# Nanobody replacements against Mini-ribonuclease 3

The target is Mini-ribonuclease 3 from Bacillota: MMDYRQINPLLLAYVGDAVFDLYVRAKLVKTMQLPVQELHKKATHYVRAAGQDAALQRLQSQLTETEAEIVRRGRNTKSRVPKNTGPAAYRRATGFEALLGWLYLTGQKARLEELLAQLAIGEEDEK

The starting nanobody, numbered sequentially along its chain: QVQLVESGGALVQPGGSLRLSCAASGFTFSIYTMRWYRQAPGKEREWVAGIGDVFGSTSYEDSVKGRFTISRDDARNTVYLQMNSLKPEDTAVYYCAKLSVSRNGPPKDYWGQGTQVTVSS

Backbone model:
Amino acid sequence: MMDYRQINPLLLAYVGDAVFDLYVRAKLVKTMQLPVQELHKKATHYVRAAGQDAALQRLQSQLTETEAEIVRRGRNTKSRVPKNTGPAAYRRATGFEALLGWLYLTGQKARLEELLAQLAIGEEDEK
Amino acid sequence: QVQLVESGGALVQPGGSLRLSCAASGFTFSIYTMRWYRQAPGKEREWVAGIGDVFGSTSYEDSVKGRFTISRDDARNTVYLQMNSLKPEDTAVYYCAKLSVSRNGPPKDYWGQGTQVTVSS
């Protein structure tokens, strides 16, 4: 299995960004019959830094020690924070994306999808 | 309301094969992770297999890897468990389950009444 310590966490996050975006888009298309412009609007709430930060908070207690370390390394990696984004939230979102990227690149697709399935993406109030 | 109806359980000899089906209704099947659980007499219910709805990822408990295959047919609202090379220790009631998620609570599984699988000479 790929050693996450040998890969720049920003490169892991680069992949994880696409993975999460794909997952969110697929979920929204399957749950909602809306014009693409409205779907993009809804998707943005999940994929922006604040949405990713909330997703990480929801999953945090379920992470293995290795997964939590990957998140910490991504969060602690120095990067340029976009204007109009809270630095702490952006860094936590980078940690979340690094985890998703690592799970994807190491072939842990089942673990990746198990974690993502616990986010209530595209669902209003399922009881 | 959510309904999950398992079928296909039977008495089968060791080494045999069996295919379980689970018909789902009362929810949008295609957007949920589906799982199989089993419970042997006197034991706790244990997770057996799971299948995601977006990536189609499958996962299995170690003792069934290579022998059991979970699959889904979203058009028919059905999840399957193909069980090969059955062993007496696979004897159990098998339950189909739906992972449910809400904004205000932890995820939880909902499951049906189960179908009995008995592996015996």

All structures and changes in binding described here are computed predictions, not measurements.

## CDR1 and the CDR2 backbone

Binder Ile31 rests against target Lys30 and Thr31, and binder Val54 against target Tyr23 and Lys27. Is the I31T, V54I mutant a weaker or stronger partner?

Stronger, the prediction says, and it becomes the working design. The threonine keeps the old contacts, Ile54 also reaches target Ala26, and binder Val101 picks up target Glu123. The extra carbon at 54 may fill space along the helix, though neither replacement is tested alone.

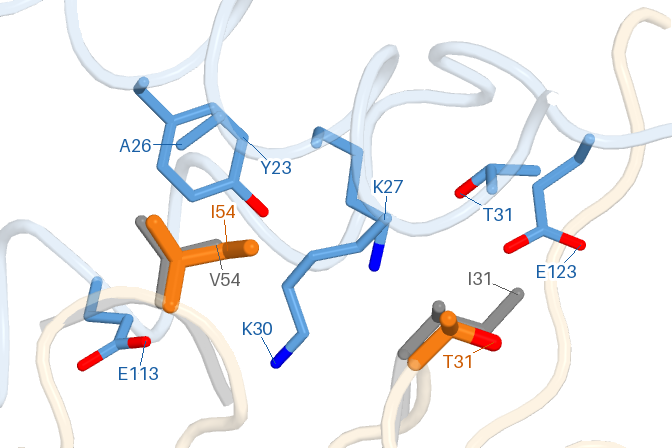
V54I and I31T near target Tyr23, Ala26, Lys27 and Lys30, with old side chains gray, new ones orange and target residues blue. Dashes in these pictures mark polar contacts in a single prediction; the discussion ignores those that don't recur across predictions.

Binder Gly56 hydrogen-bonds through its backbone to target Glu113. Does G56I improve the fit?

No, predicted binding is about the same, and the working design keeps glycine. Ile56 makes the same bond, and its side chain appears to find nothing to hold.

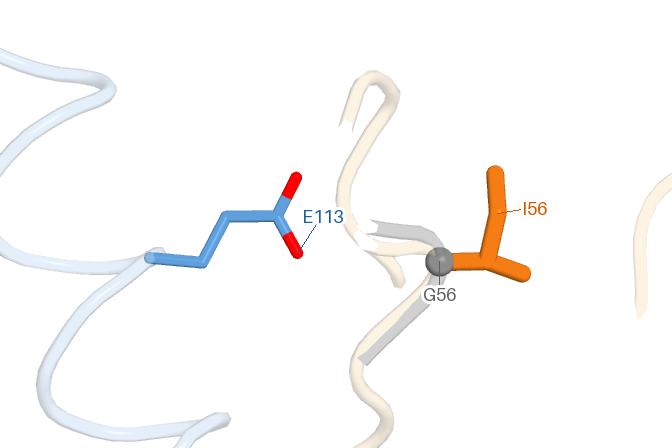
G56I beside target Glu113.

## CDR3 and the flank of CDR2

The backbone of binder Arg103 hydrogen-bonds to target Arg58. What does R103P do to the strength of the complex?

It strengthens the modelled complex and is carried forward. Pro103 gives up that bond but settles against target Ala120 and Glu123. Its ring probably supplies a compact packing surface and may also stiffen CDR3.

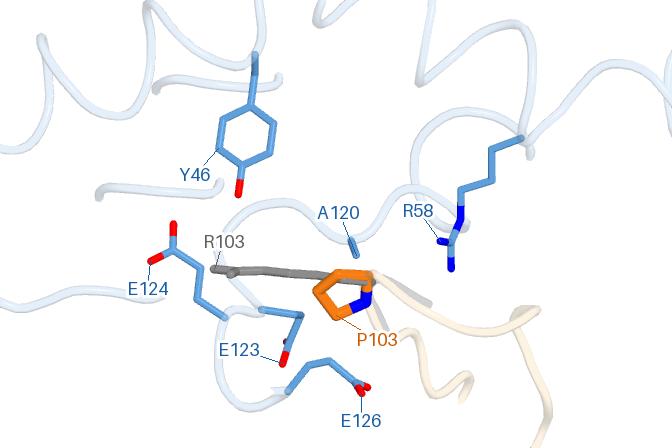
R103P among target Arg58, Ala120 and Glu123.

Binder Ser57 touches target Ala110 and hydrogen-bonds to Glu113 and the Lys109 backbone, while binder Ser102 bonds through its backbone to target Arg58. Do S57F and S102G push affinity up or down?

Down, by prediction, so the pair is dropped. Phe57 trades serine's side-chain bonds for packing along target Lys109, Ala110 and Glu113, and Gly102 only grazes target Arg58. Glycine may loosen CDR3, but either replacement could be responsible.

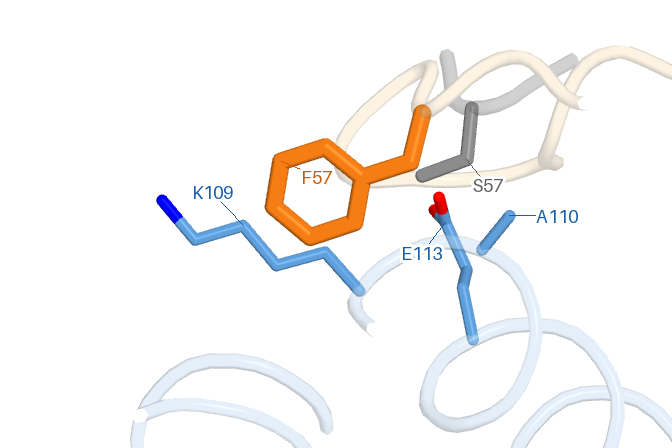
S57F with target Lys109, Ala110 and Glu113.

Binder Ser57 still has its hydrogen bonds, whereas Ser100 and Lys108 have no lasting contact with the target. Would you rate S57F, S100V and K108Y together as positive, negative or null?

Positive for predicted affinity, and all three enter the working design. Phe57 packs as in the previous mutant, and binder Asp53 again gains target Tyr23 while losing a backbone bond to Lys30. Val100 and Tyr108 stay off the target, so contacts do not explain any part they play. The comparison casts suspicion on S102G without proving that Phe57 causes this gain.

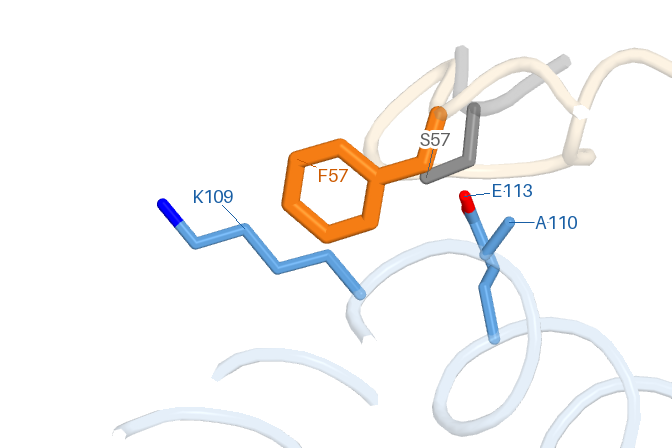
S57F against target Lys109, Ala110 and Glu113.

Binder Phe57 now lies along target Lys109, Ala110 and Glu113. Does F57R make a weaker or stronger partner?

Far weaker, the computation suggests, and Phe57 stays. The mutant cannot be placed reliably on the target, so its contacts are unknown. This spot accommodates serine or phenylalanine, but a long, positive side chain may sit badly beside target Lys109.

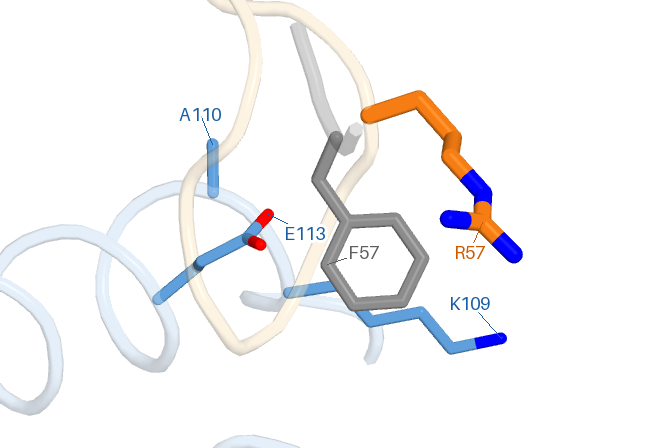
F57R laid onto the earlier design's pose, beside target Lys109, Ala110 and Glu113.

## Contacts across the three loops

Binder Thr31 leans on target Lys30, binder Ser102 bonds to target Arg58, and binder Pro107 rests on target Gln118. Do T31S, S102R and P107S improve complementarity?

No, computed binding is essentially unchanged, and none is kept. Ser31 and Arg102 retain their backbone bonds, and Ser107 hydrogen-bonds to target Gln118. The packing against target Lys30 disappears, as does the bond from binder Gly105 to target Arg58, so gains and losses may cancel.

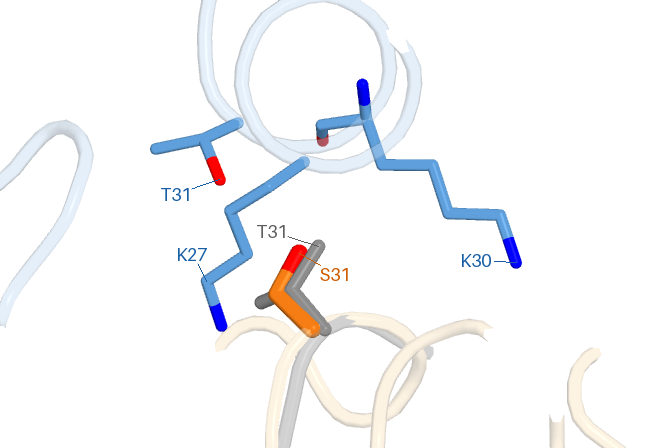
T31S near target Lys27, Lys30 and Thr31.

Binder Asp53 forms a salt bridge with target Lys27 and a hydrogen bond with Tyr23. In CDR3, Val101 touches target Gln118 and Ala120, and Ser102 bonds to target Arg58. What do D53V, V101S and S102G do to the complex?

They are predicted to weaken it greatly and are discarded. Val53 keeps only a backbone bond to target Glu113, and binder Thr31 loses its bond to target Lys27. Ser101 finds hydrogen bonds to target Ala117 and Glu123, and this time Gly102 holds on to target Arg58. The missing salt bridge is a plausible cause, though it is not isolated.

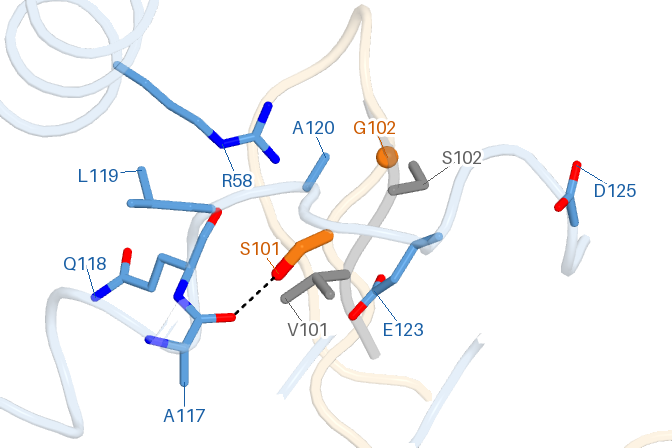
V101S and S102G near target Arg58, Ala117, Gln118 and Glu123.

Binder Thr31, Asp53 and Ile54 all meet target Lys27, by a backbone bond, a salt bridge and packing respectively. In your opinion, do T31I, D53A and I54V move affinity up or down?

Down, in the model, and the working design stands. Ile31 packs more widely but loses its backbone bond, and Val54 keeps the same partners, target Ala26 included. Ala53 lets go of target Tyr23 and Lys27, which suggests that added packing does not make up for those polar contacts.

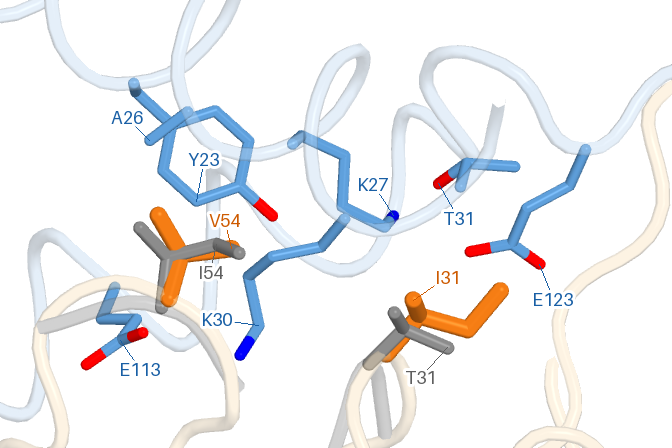
I54V and T31I with target Tyr23, Ala26, Lys27 and Lys30.

While binder Asp53 holds target Tyr23 and Lys27, binder Tyr32 and Asn104 merely brush target Glu123 and Asp125, respectively. Is the combination of Y32N, D53Y and N104Y positive, negative or null?

Negative for expected affinity, so it is set aside. Asn32 has no stable partner, Tyr104 skims target Glu124, and Tyr53 retains only its backbone bond. Binder Thr31 again releases target Lys27, and binder Phe57 stops packing against target Glu113. Losing aspartate may be the main cost, but the other replacements could contribute.

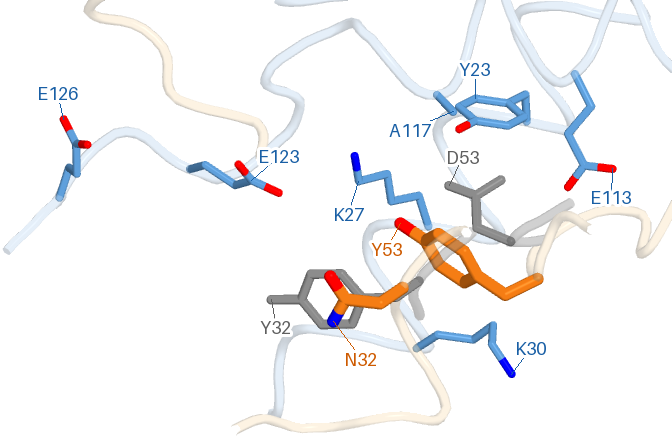
D53Y and Y32N near target Tyr23, Lys27, Glu113 and Glu123.

Binder Val101 sits against target Gln118 and Ala120. Is the mutant with V101S alone a weaker or stronger partner?

Weaker, by prediction, so valine remains. Ser101 keeps both neighbours and adds a hydrogen bond to the backbone of target Ala117, but binder Gly105 loses target Arg58. Valine's branched, nonpolar side chain probably seats the loop better, and a new hydrogen bond may not repay the cost of taking a hydroxyl out of water.

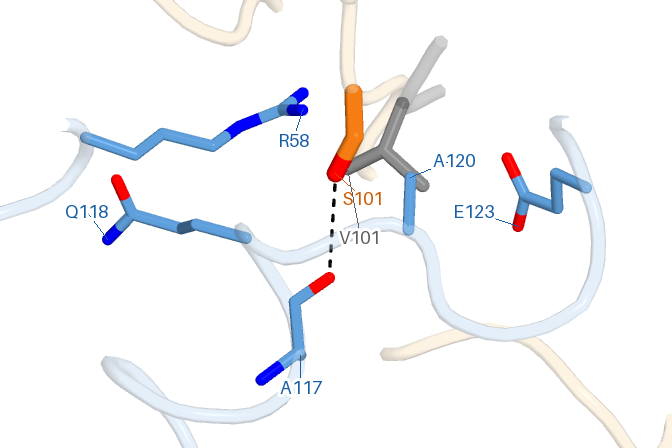
V101S beside target Ala117, Gln118 and Ala120.

## The middle of CDR2

Binder Asp53 pairs with target Lys27 but also lies near the like charge of target Glu113. Does D53K improve complementarity?

No, predicted binding worsens sharply, and Asp53 is retained. Lys53 scarcely reaches target Lys30 and Glu113, and binder Thr31 loses its bond to target Lys27, although binder Ser59 gains one to target Glu114. Engaging target Tyr23 and Lys27 seems to matter more than relieving the repulsion.

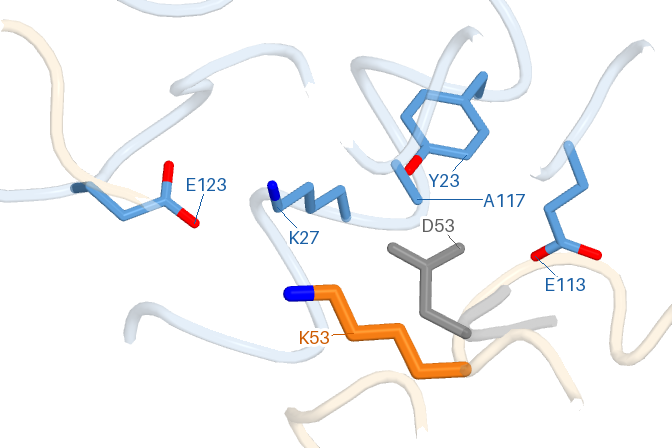
D53K among target Tyr23, Lys27 and Glu113.

Binder Ile54 covers target Tyr23, Ala26 and Lys27, and binder Phe55 nestles against target Leu22, Tyr23 and Glu113. What do I54E and F55L do to the strength of the complex?

They weaken it severely in the model and are rejected. No dependable bound arrangement emerges. A charge on this largely nonpolar patch, the loss of an aromatic ring, or both could be to blame.

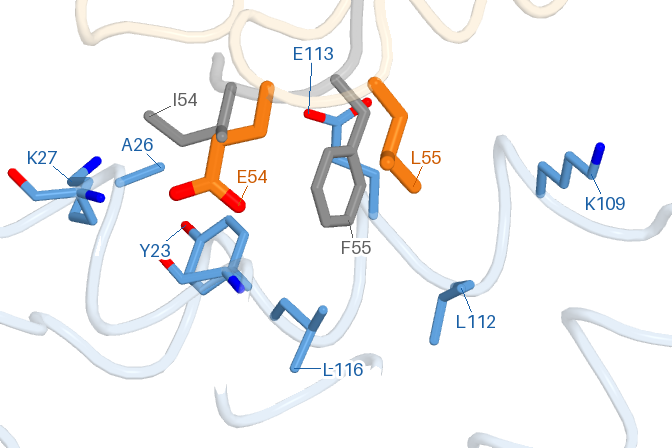
I54E and F55L laid onto the earlier design's pose, near target Tyr23, Ala26, Lys27 and Glu113.

Binder Gly52 and Thr58 make only glancing contact with target Glu113 and Ala110, respectively. Would you expect G52K and T58I to push affinity up or down?

Far down, the computation says, and neither is adopted. The binder's position is too uncertain for contacts to explain the result. Perhaps lysine crowds the loop where glycine leaves room, although T58I may share the blame.

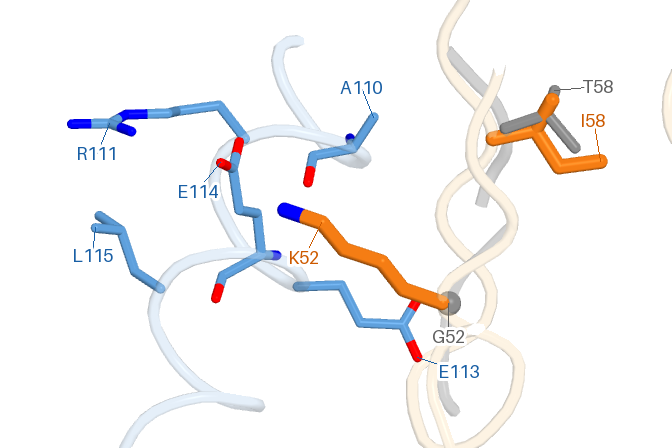
G52K and T58I laid onto the earlier design's pose, near target Ala110, Glu113 and Glu114.

## Rim and core positions

Binder Thr28, in CDR1, has no persistent target contact. How would you rate T28E: positive, negative or null?

Null, most likely, as predicted affinity hardly moves, and Thr28 stays. Glu28 finds no partner either, presumably because it remains in solvent.

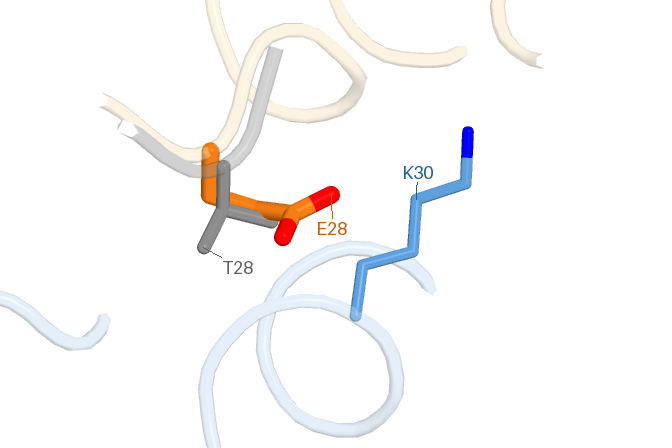
T28E with target Lys30.

Binder Asp53 engages target Tyr23 and Lys27, binder Val101 meets target Gln118 and Ala120, and binder Asn104 grazes target Asp125. Is the D53T, V101S, N104D mutant a weaker or stronger partner?

Much weaker, as computed, and it is not kept. Thr53 hydrogen-bonds to target Lys30 in place of Tyr23 and Lys27, Ser101 again bonds to target Ala117, and Asp104 has no steady partner. Binder Thr31 also loses target Lys27. Since V101S is unfavorable alone, losing the salt bridge probably compounds its cost.

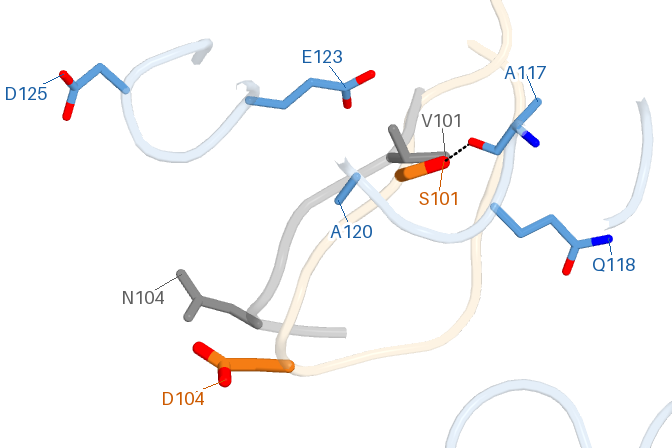
V101S and N104D near target Ala117, Gln118, Ala120 and Asp125.

## The whole interface

The best design carries I31T, V54I, S57F, S100V, R103P and K108Y. It is predicted to bind far better than the starting nanobody, with a confidently modelled interface.

Its sequence: QVQLVESGGALVQPGGSLRLSCAASGFTFSTYTMRWYRQAPGKEREWVAGIGDIFGFTSYEDSVKGRFTISRDDARNTVYLQMNSLKPEDTAVYYCAKLVVSPNGPPYDYWGQGTQVTVSS

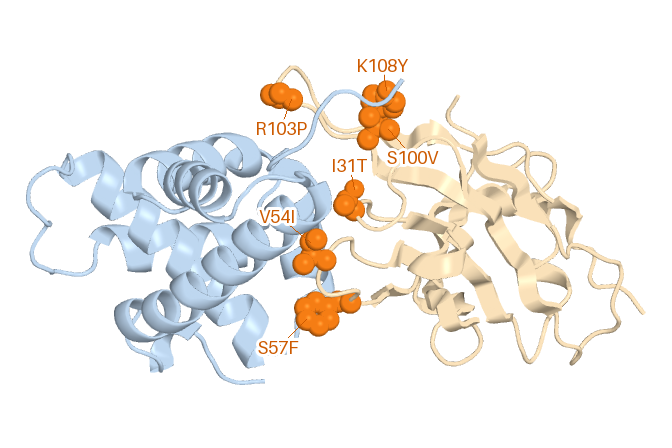
The final complex, with the target pale blue, the binder pale orange and side chains that differ from the start as orange spheres.

The predictions favor a CDR2 whose backbone, from 53 to 57, hydrogen-bonds to target Glu113. They favor aspartate at 53 for target Tyr23 and Lys27: every mutant without it fares worse and also loses the backbone bond from binder position 31 to target Lys27. Nonpolar side chains complete this patch, with binder Ile54 and Phe55 around target Tyr23 and binder Phe57 over target Ala110, though their individual benefits are less certain.

In CDR3, the predictions prefer compact, nonpolar Val101 and Pro103 near target Ala120, with the backbones of binder Ser102 and Gly105 holding target Arg58. They argue against lysine at binder position 53, arginine at 57 and serine at 101 and, from combined replacements only, against charged residues at 52 and 54. Extra bulk at 56 or a negative charge at 28 brings no predicted benefit.